Researcher: The target is a bacterial DUF2203 family protein, or possibly one domain of it, and the design is an 85-residue minibinder.

Target sequence: MRSWRAGRQCIRRRCHSTCLSEPVKLYSVEEAQAALPEIIPVLEGISAAYVELRALQASLSAEVRGASGDGHLLANPWQEGGKNRVEELNRELRRGAAELDRRGVELKDPEKGLSDFFHDRHGRIVFLCFQLGEARIQYWHELRAGFAGRQPLWVT

Starting binder: DPEIRELKLTFAAILEAQANNDDRETRRQLRRFIRLARRIIRRNPGARRAVREIIEMALLLTGFDAERKFPREARELERLRRRLQ

Where does the binder sit?

Modeller: Its first and third helices lie against a mostly helical site, including target Y50 to S68 and K83 to A97, plus a loop carrying W78 and the stretch from L107 to E111. Every complex here is a computed model, so the binding outcomes are predictions, not measurements.

Researcher: What does F64→M do, in the binder's third helix?

Modeller: F64 nestles among target Y50, L93, R94, A97 and P110, with a backbone hydrogen bond to N90. Predicted binding is weaker with methionine, which keeps only L93 and A97. A flexible chain probably fills this broad pocket less well than a ring.

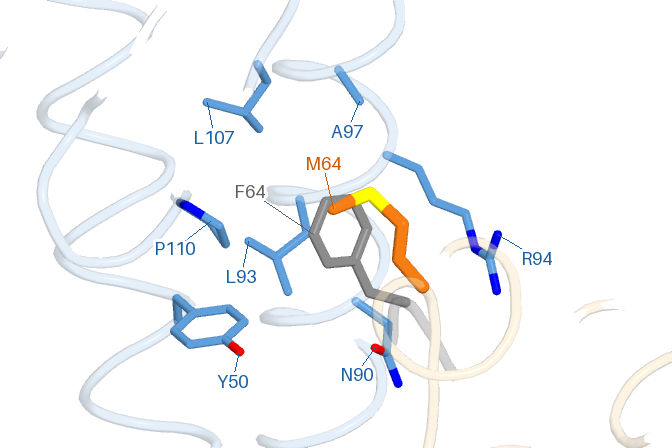
Binder F64→M near target Y50, L93, A97 and P110, with the old side chain gray, the new one orange and target residues blue. In every panel, a dashed line is a polar contact in that particular model; only those that persist from model to model count as bonds in the text.

Researcher: And A12→L, in the first helix?

Modeller: A12 lies against target V64 and R65 and makes a backbone hydrogen bond to S61. The mutation is expected to hurt. Leucine retains only V64, and binder L15 loses target Q57 and L60, suggesting that the bulk pushes the helix away.

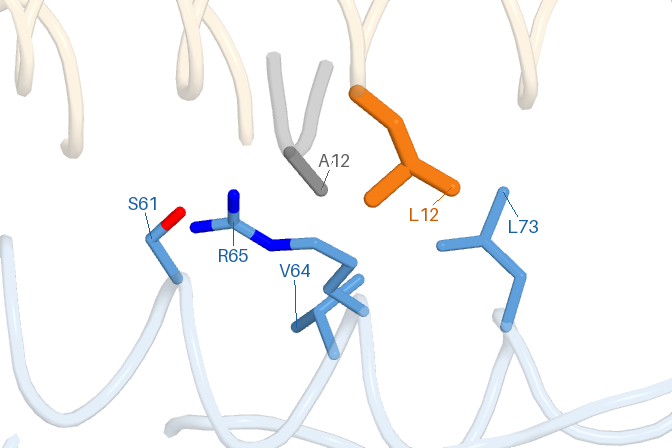
Binder A12→L beside target S61, V64 and R65.

Researcher: What about F11→Y with R68→V?

Modeller: Binder F11 touches target V64, while binder R68 meets P110 and hydrogen-bonds to the L107 backbone. Predicted binding is about the same. Tyrosine keeps V64, valine meets target W4 instead, and binder F64 loses Y50 and P110. Gains and losses may offset each other.

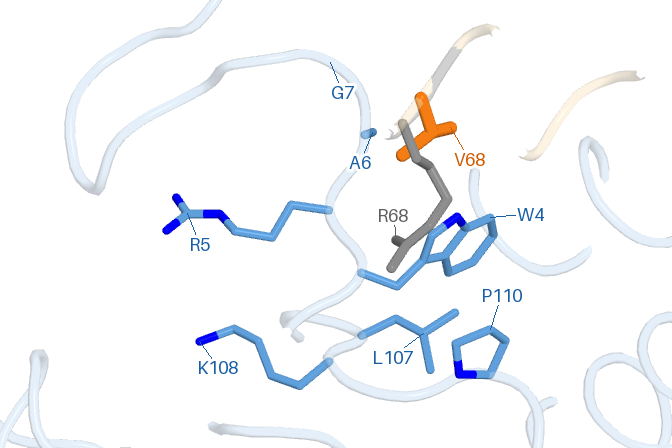
Binder R68→V with target W4, L107 and P110.

Researcher: Suppose L60→Y and G63→A go in together.

Modeller: Binder L60 contacts target W78, K83, V86 and E87, with a backbone hydrogen bond to N90; G63 only grazes N90 and R94. This variant is a poorer predicted binder. Tyrosine loses V86, alanine adds no contact, and binder F64 loses N90 and R94. The ring may fit badly, but this pair cannot assign blame.

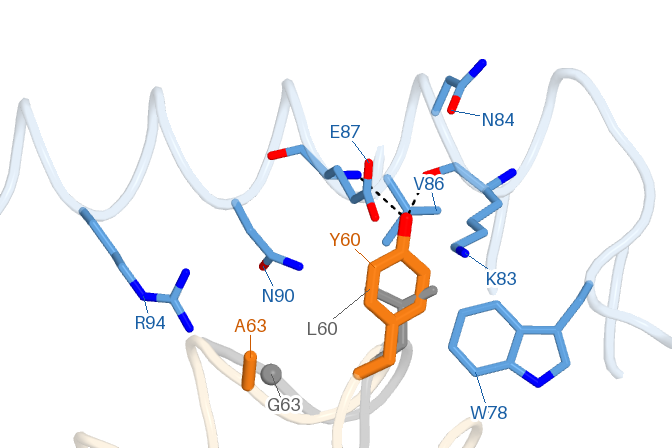
Binder L60→Y and G63→A near target W78, V86, N90 and R94.

Researcher: How does Q18→A fare?

Modeller: Binder Q18 rests on target Q57 and hydrogen-bonds to it, with a backbone bond to R54. Predicted binding is stronger, making this the running best. Only the R54 bond remains, so the contacts don't explain the gain. Perhaps alanine's helix preference helps, or burying glutamine's amide costs more than its bond repays.

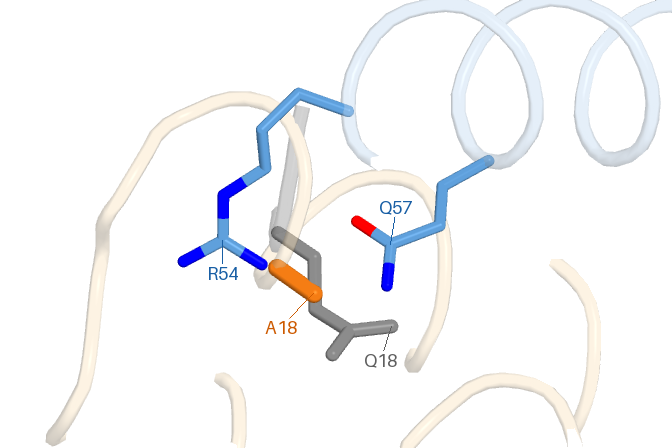
Binder Q18→A beside target R54 and Q57.

Researcher: With A18 in place, what do K8→N and E53→N do?

Modeller: In this model, binder K8 just brushes target V64 and L73, and E53 has no steady partner. Expected affinity hardly moves, so neither is kept. N8 skims V64 and S68, and N53 stays clear of the target, consistent with peripheral positions.

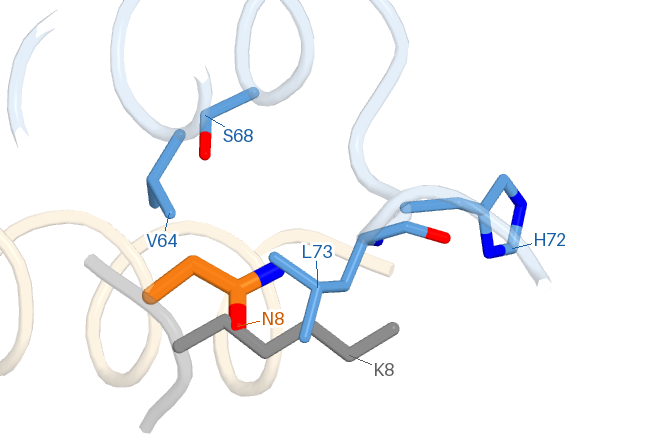
Binder K8→N near target V64, S68 and L73.

Researcher: And L60→Y alone?

Modeller: The binder's leucine again sits among target W78, K83, V86 and E87. Tyrosine is expected to reduce affinity. It gains a hydrogen bond to E87 but again loses V86, so a snug hydrophobic fit seems to matter more than the added polar contact.

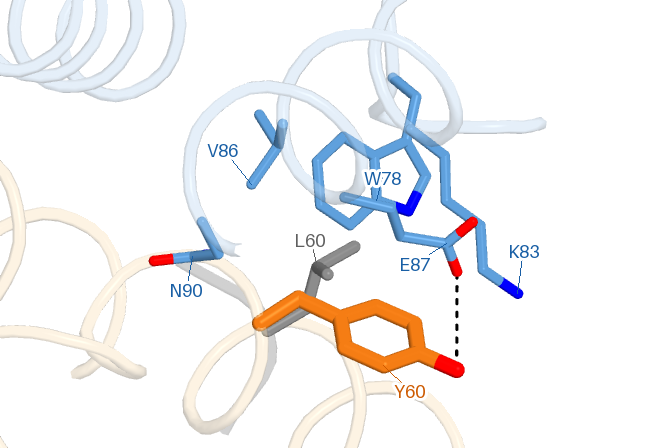
Binder L60→Y among target W78, K83, V86 and E87.

Researcher: What if E53→N is paired with G63→A?

Modeller: Binder E53 has no lasting contact, and G63 lies at the fringe of target N90 and R94. The pair is expected to enhance affinity and joins A18 in the running best. Neither gains a contact, and binder F64 actually loses N90 and R94, so the interface offers no explanation. Alanine may steady the helix better than glycine, but neither mutation is isolated.

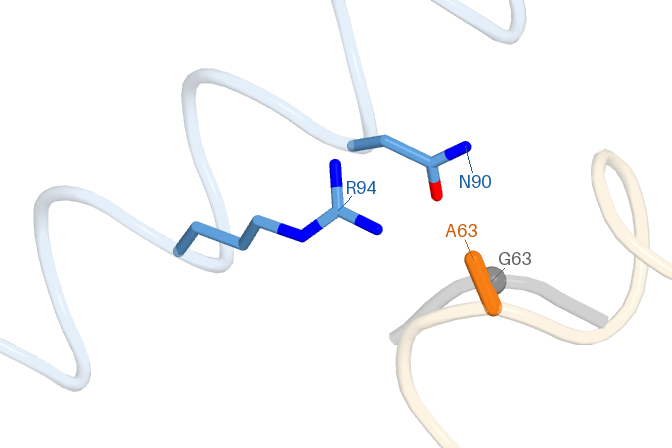
Binder G63→A beside target N90 and R94.

Researcher: How about A18→Q with F64→Y?

Modeller: Binder A18 has its backbone bond to target R54, and F64 sits among Y50, L93, A97 and P110. Predicted binding is much weaker. Glutamine regains Q57, tyrosine loses A97, and binder R68 loses its bond to L107. Undoing the earlier alanine mutation probably contributes, and the hydroxyl may suit this nonpolar pocket poorly.

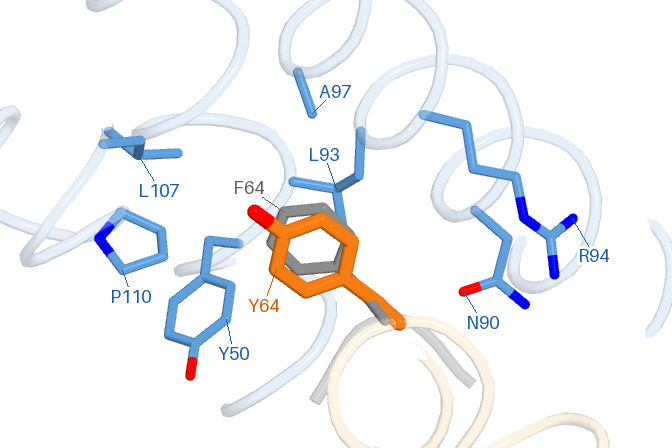
Binder F64→Y among target Y50, L93, A97 and P110.

Researcher: What happens with N21→Y, in the loop after the first helix?

Modeller: Binder N21 hydrogen-bonds to target R54 and E111. The variant is a poorer predicted binder. Tyrosine leans against Y50, R54 and E111 without either bond, possibly covering charged groups without satisfying them.

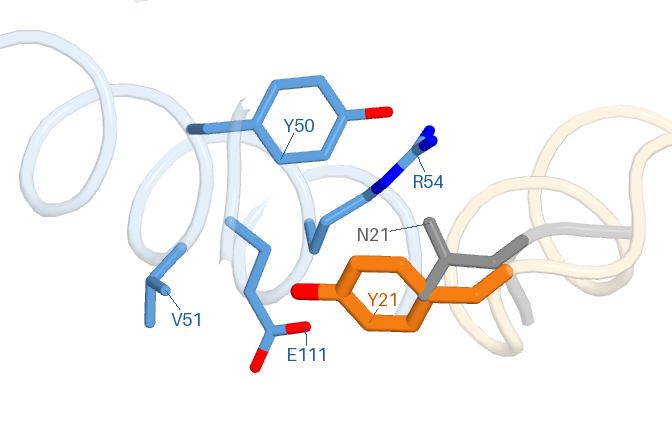
Binder N21→Y near target Y50, R54 and E111.

Researcher: And A19→M?

Modeller: Binder A19 fits against target Q57 and A58. Methionine is expected to hurt. It touches R54 and A58, and binder E16 gains a hydrogen bond to S61, but A12 loses S61 and F11 loses V64. The longer chain seems to shift the helix.

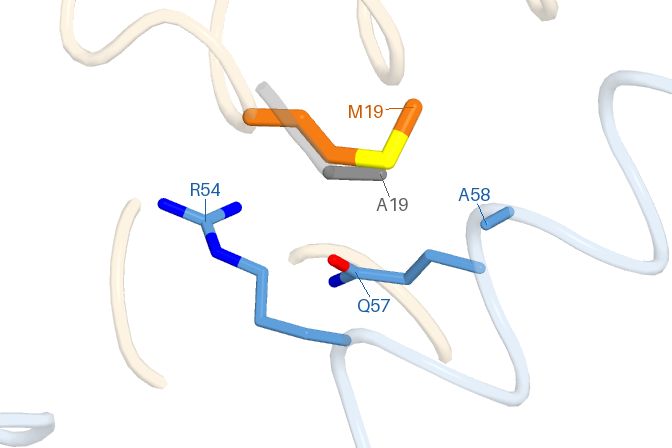
Binder A19→M beside target R54, Q57 and A58.

Researcher: What do K8→Y and A18→L do together?

Modeller: Here binder K8 rests on target L73, and A18 bonds to R54 through its backbone. Predicted binding is essentially unchanged, and the running best stands. Tyrosine adds V64 and leucine adds Q57. Position 18 apparently has room for some bulk, though the extra contact brings no net gain.

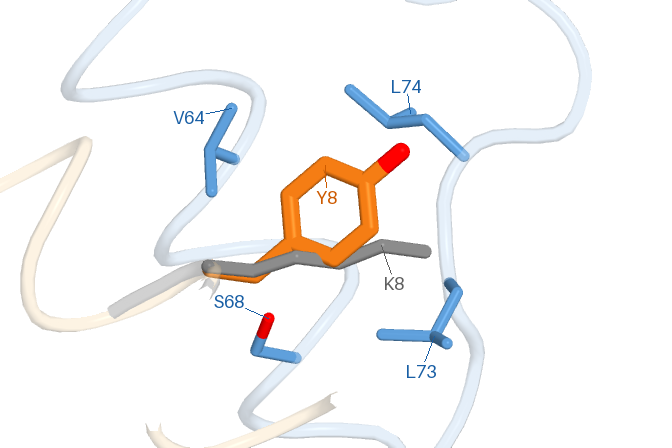
Binder K8→Y near target V64 and L73.

Researcher: What about L15→Y with A18→Y?

Modeller: Binder L15 lies across target Q57, L60 and S61, and A18 has its R54 bond. This is a far poorer predicted binder. Y15 hydrogen-bonds to the Q57 and A58 backbones but leaves target L60, while Y18 touches R54 and bonds to Q57. Binder F11 also loses target L60, and A12 loses S61. Together, the rings probably unseat the helix.

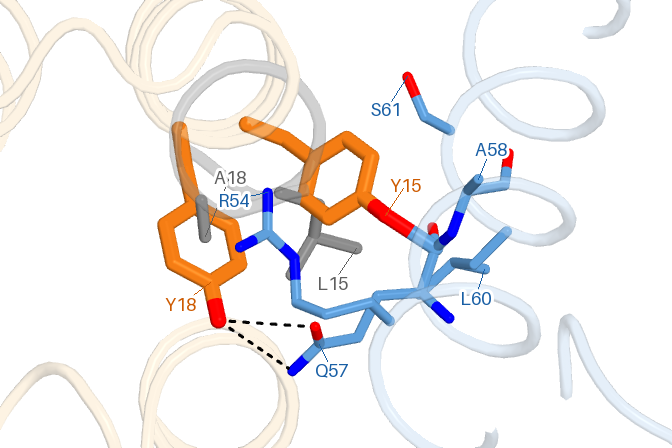
Binder L15→Y and A18→Y along target R54, Q57, A58, L60 and S61.

Researcher: And F11→V with E67→Q?

Modeller: Binder F11 covers target L60 and V64, and E67 forms a salt bridge with R94. The pair is expected to reduce affinity sharply. Valine has no steady contact, glutamine scarcely reaches R94, and binder L9, A12 and L15 each lose contact with a partner. Lost hydrophobic cover, lost charge pairing or both could be responsible.

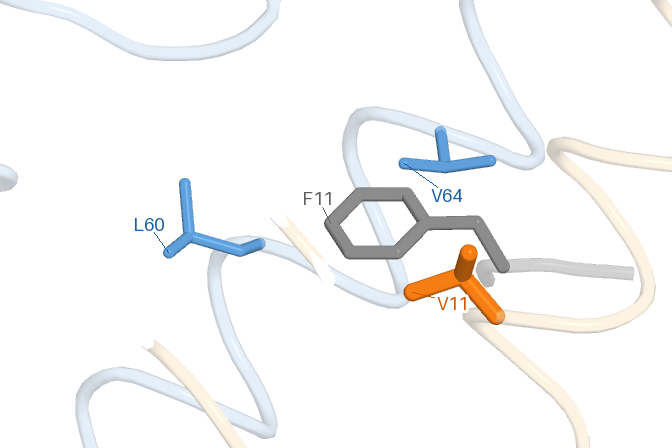
Binder F11→V beside target L60 and V64.

Researcher: What does N21→G do?

Modeller: It removes the binder side chain that bonds to target R54 and E111. Predicted binding stays about level, so N21 remains. Glycine only brushes R54, binder D65 loses its salt bridge there, and A19 gains a backbone bond to Q57. The asparagine's bonds look dispensable, so tyrosine's trouble more likely came from its bulk.

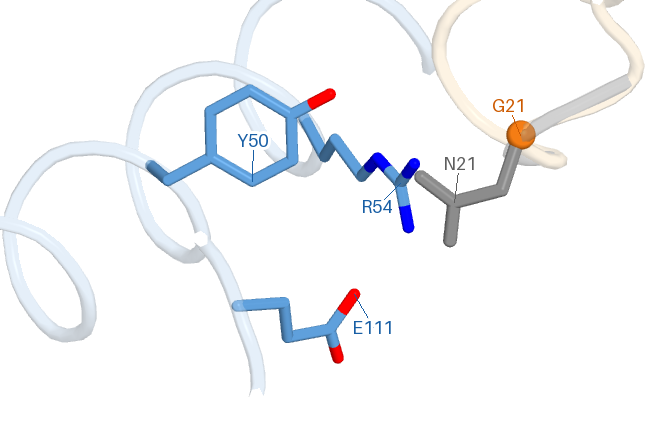
Binder N21→G near target R54 and E111.

Researcher: And A12→L on the current running best?

Modeller: Binder A12 is tucked against target S61, V64 and R65, with its backbone bond to S61. Predicted binding is much weaker. Leucine again keeps only V64, and despite small gains elsewhere, binder L9, F11 and L15 lose target S68, V64 and L60, respectively. As before, the gap seems too narrow for leucine.

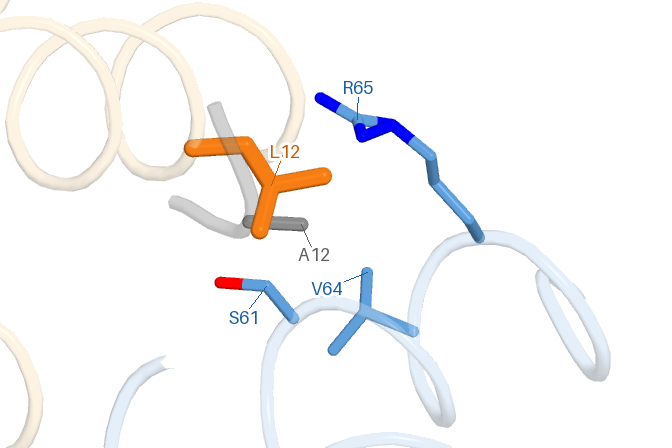
Binder A12→L against target S61, V64 and R65.

Researcher: Which design is best overall?

Modeller: The one carrying Q18→A, E53→N and G63→A, a far better predicted binder than the start, with a confidently modelled interface.

Final binder: DPEIRELKLTFAAILEAAANNDDRETRRQLRRFIRLARRIIRRNPGARRAVRNIIEMALLLTAFDAERKFPREARELERLRRRLQ

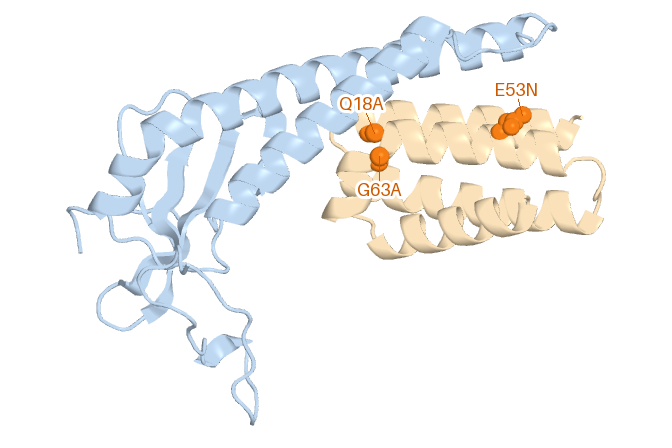
The final complex, with the target pale blue, the binder pale orange and side chains that differ from the start as orange spheres.

Researcher: So what does this target want from a binder?

Modeller: The predictions favor a closely seated first helix, with alanines at binder positions 12 and 19 and alanine over glutamine at 18. Judging from paired mutations, they also favor an aromatic ring at 11 and leucine at 15, over target L60 and V64.

On the binder's third helix, they favor leucine at 60 against target W78 and V86, and phenylalanine at 64 among Y50, L93, A97 and P110. N53 and A63 are supported only as a pair. The final model keeps salt bridges from binder E16, D65 and E67 to target R65, R54 and R94, though none is tested alone.

Binder positions 8 and 68 appear more forgiving. The things to avoid are bulk at 12, 19 and 21, methionine at 64, and tyrosine at 60, where an extra hydrogen bond does not appear to repay a poorer fit.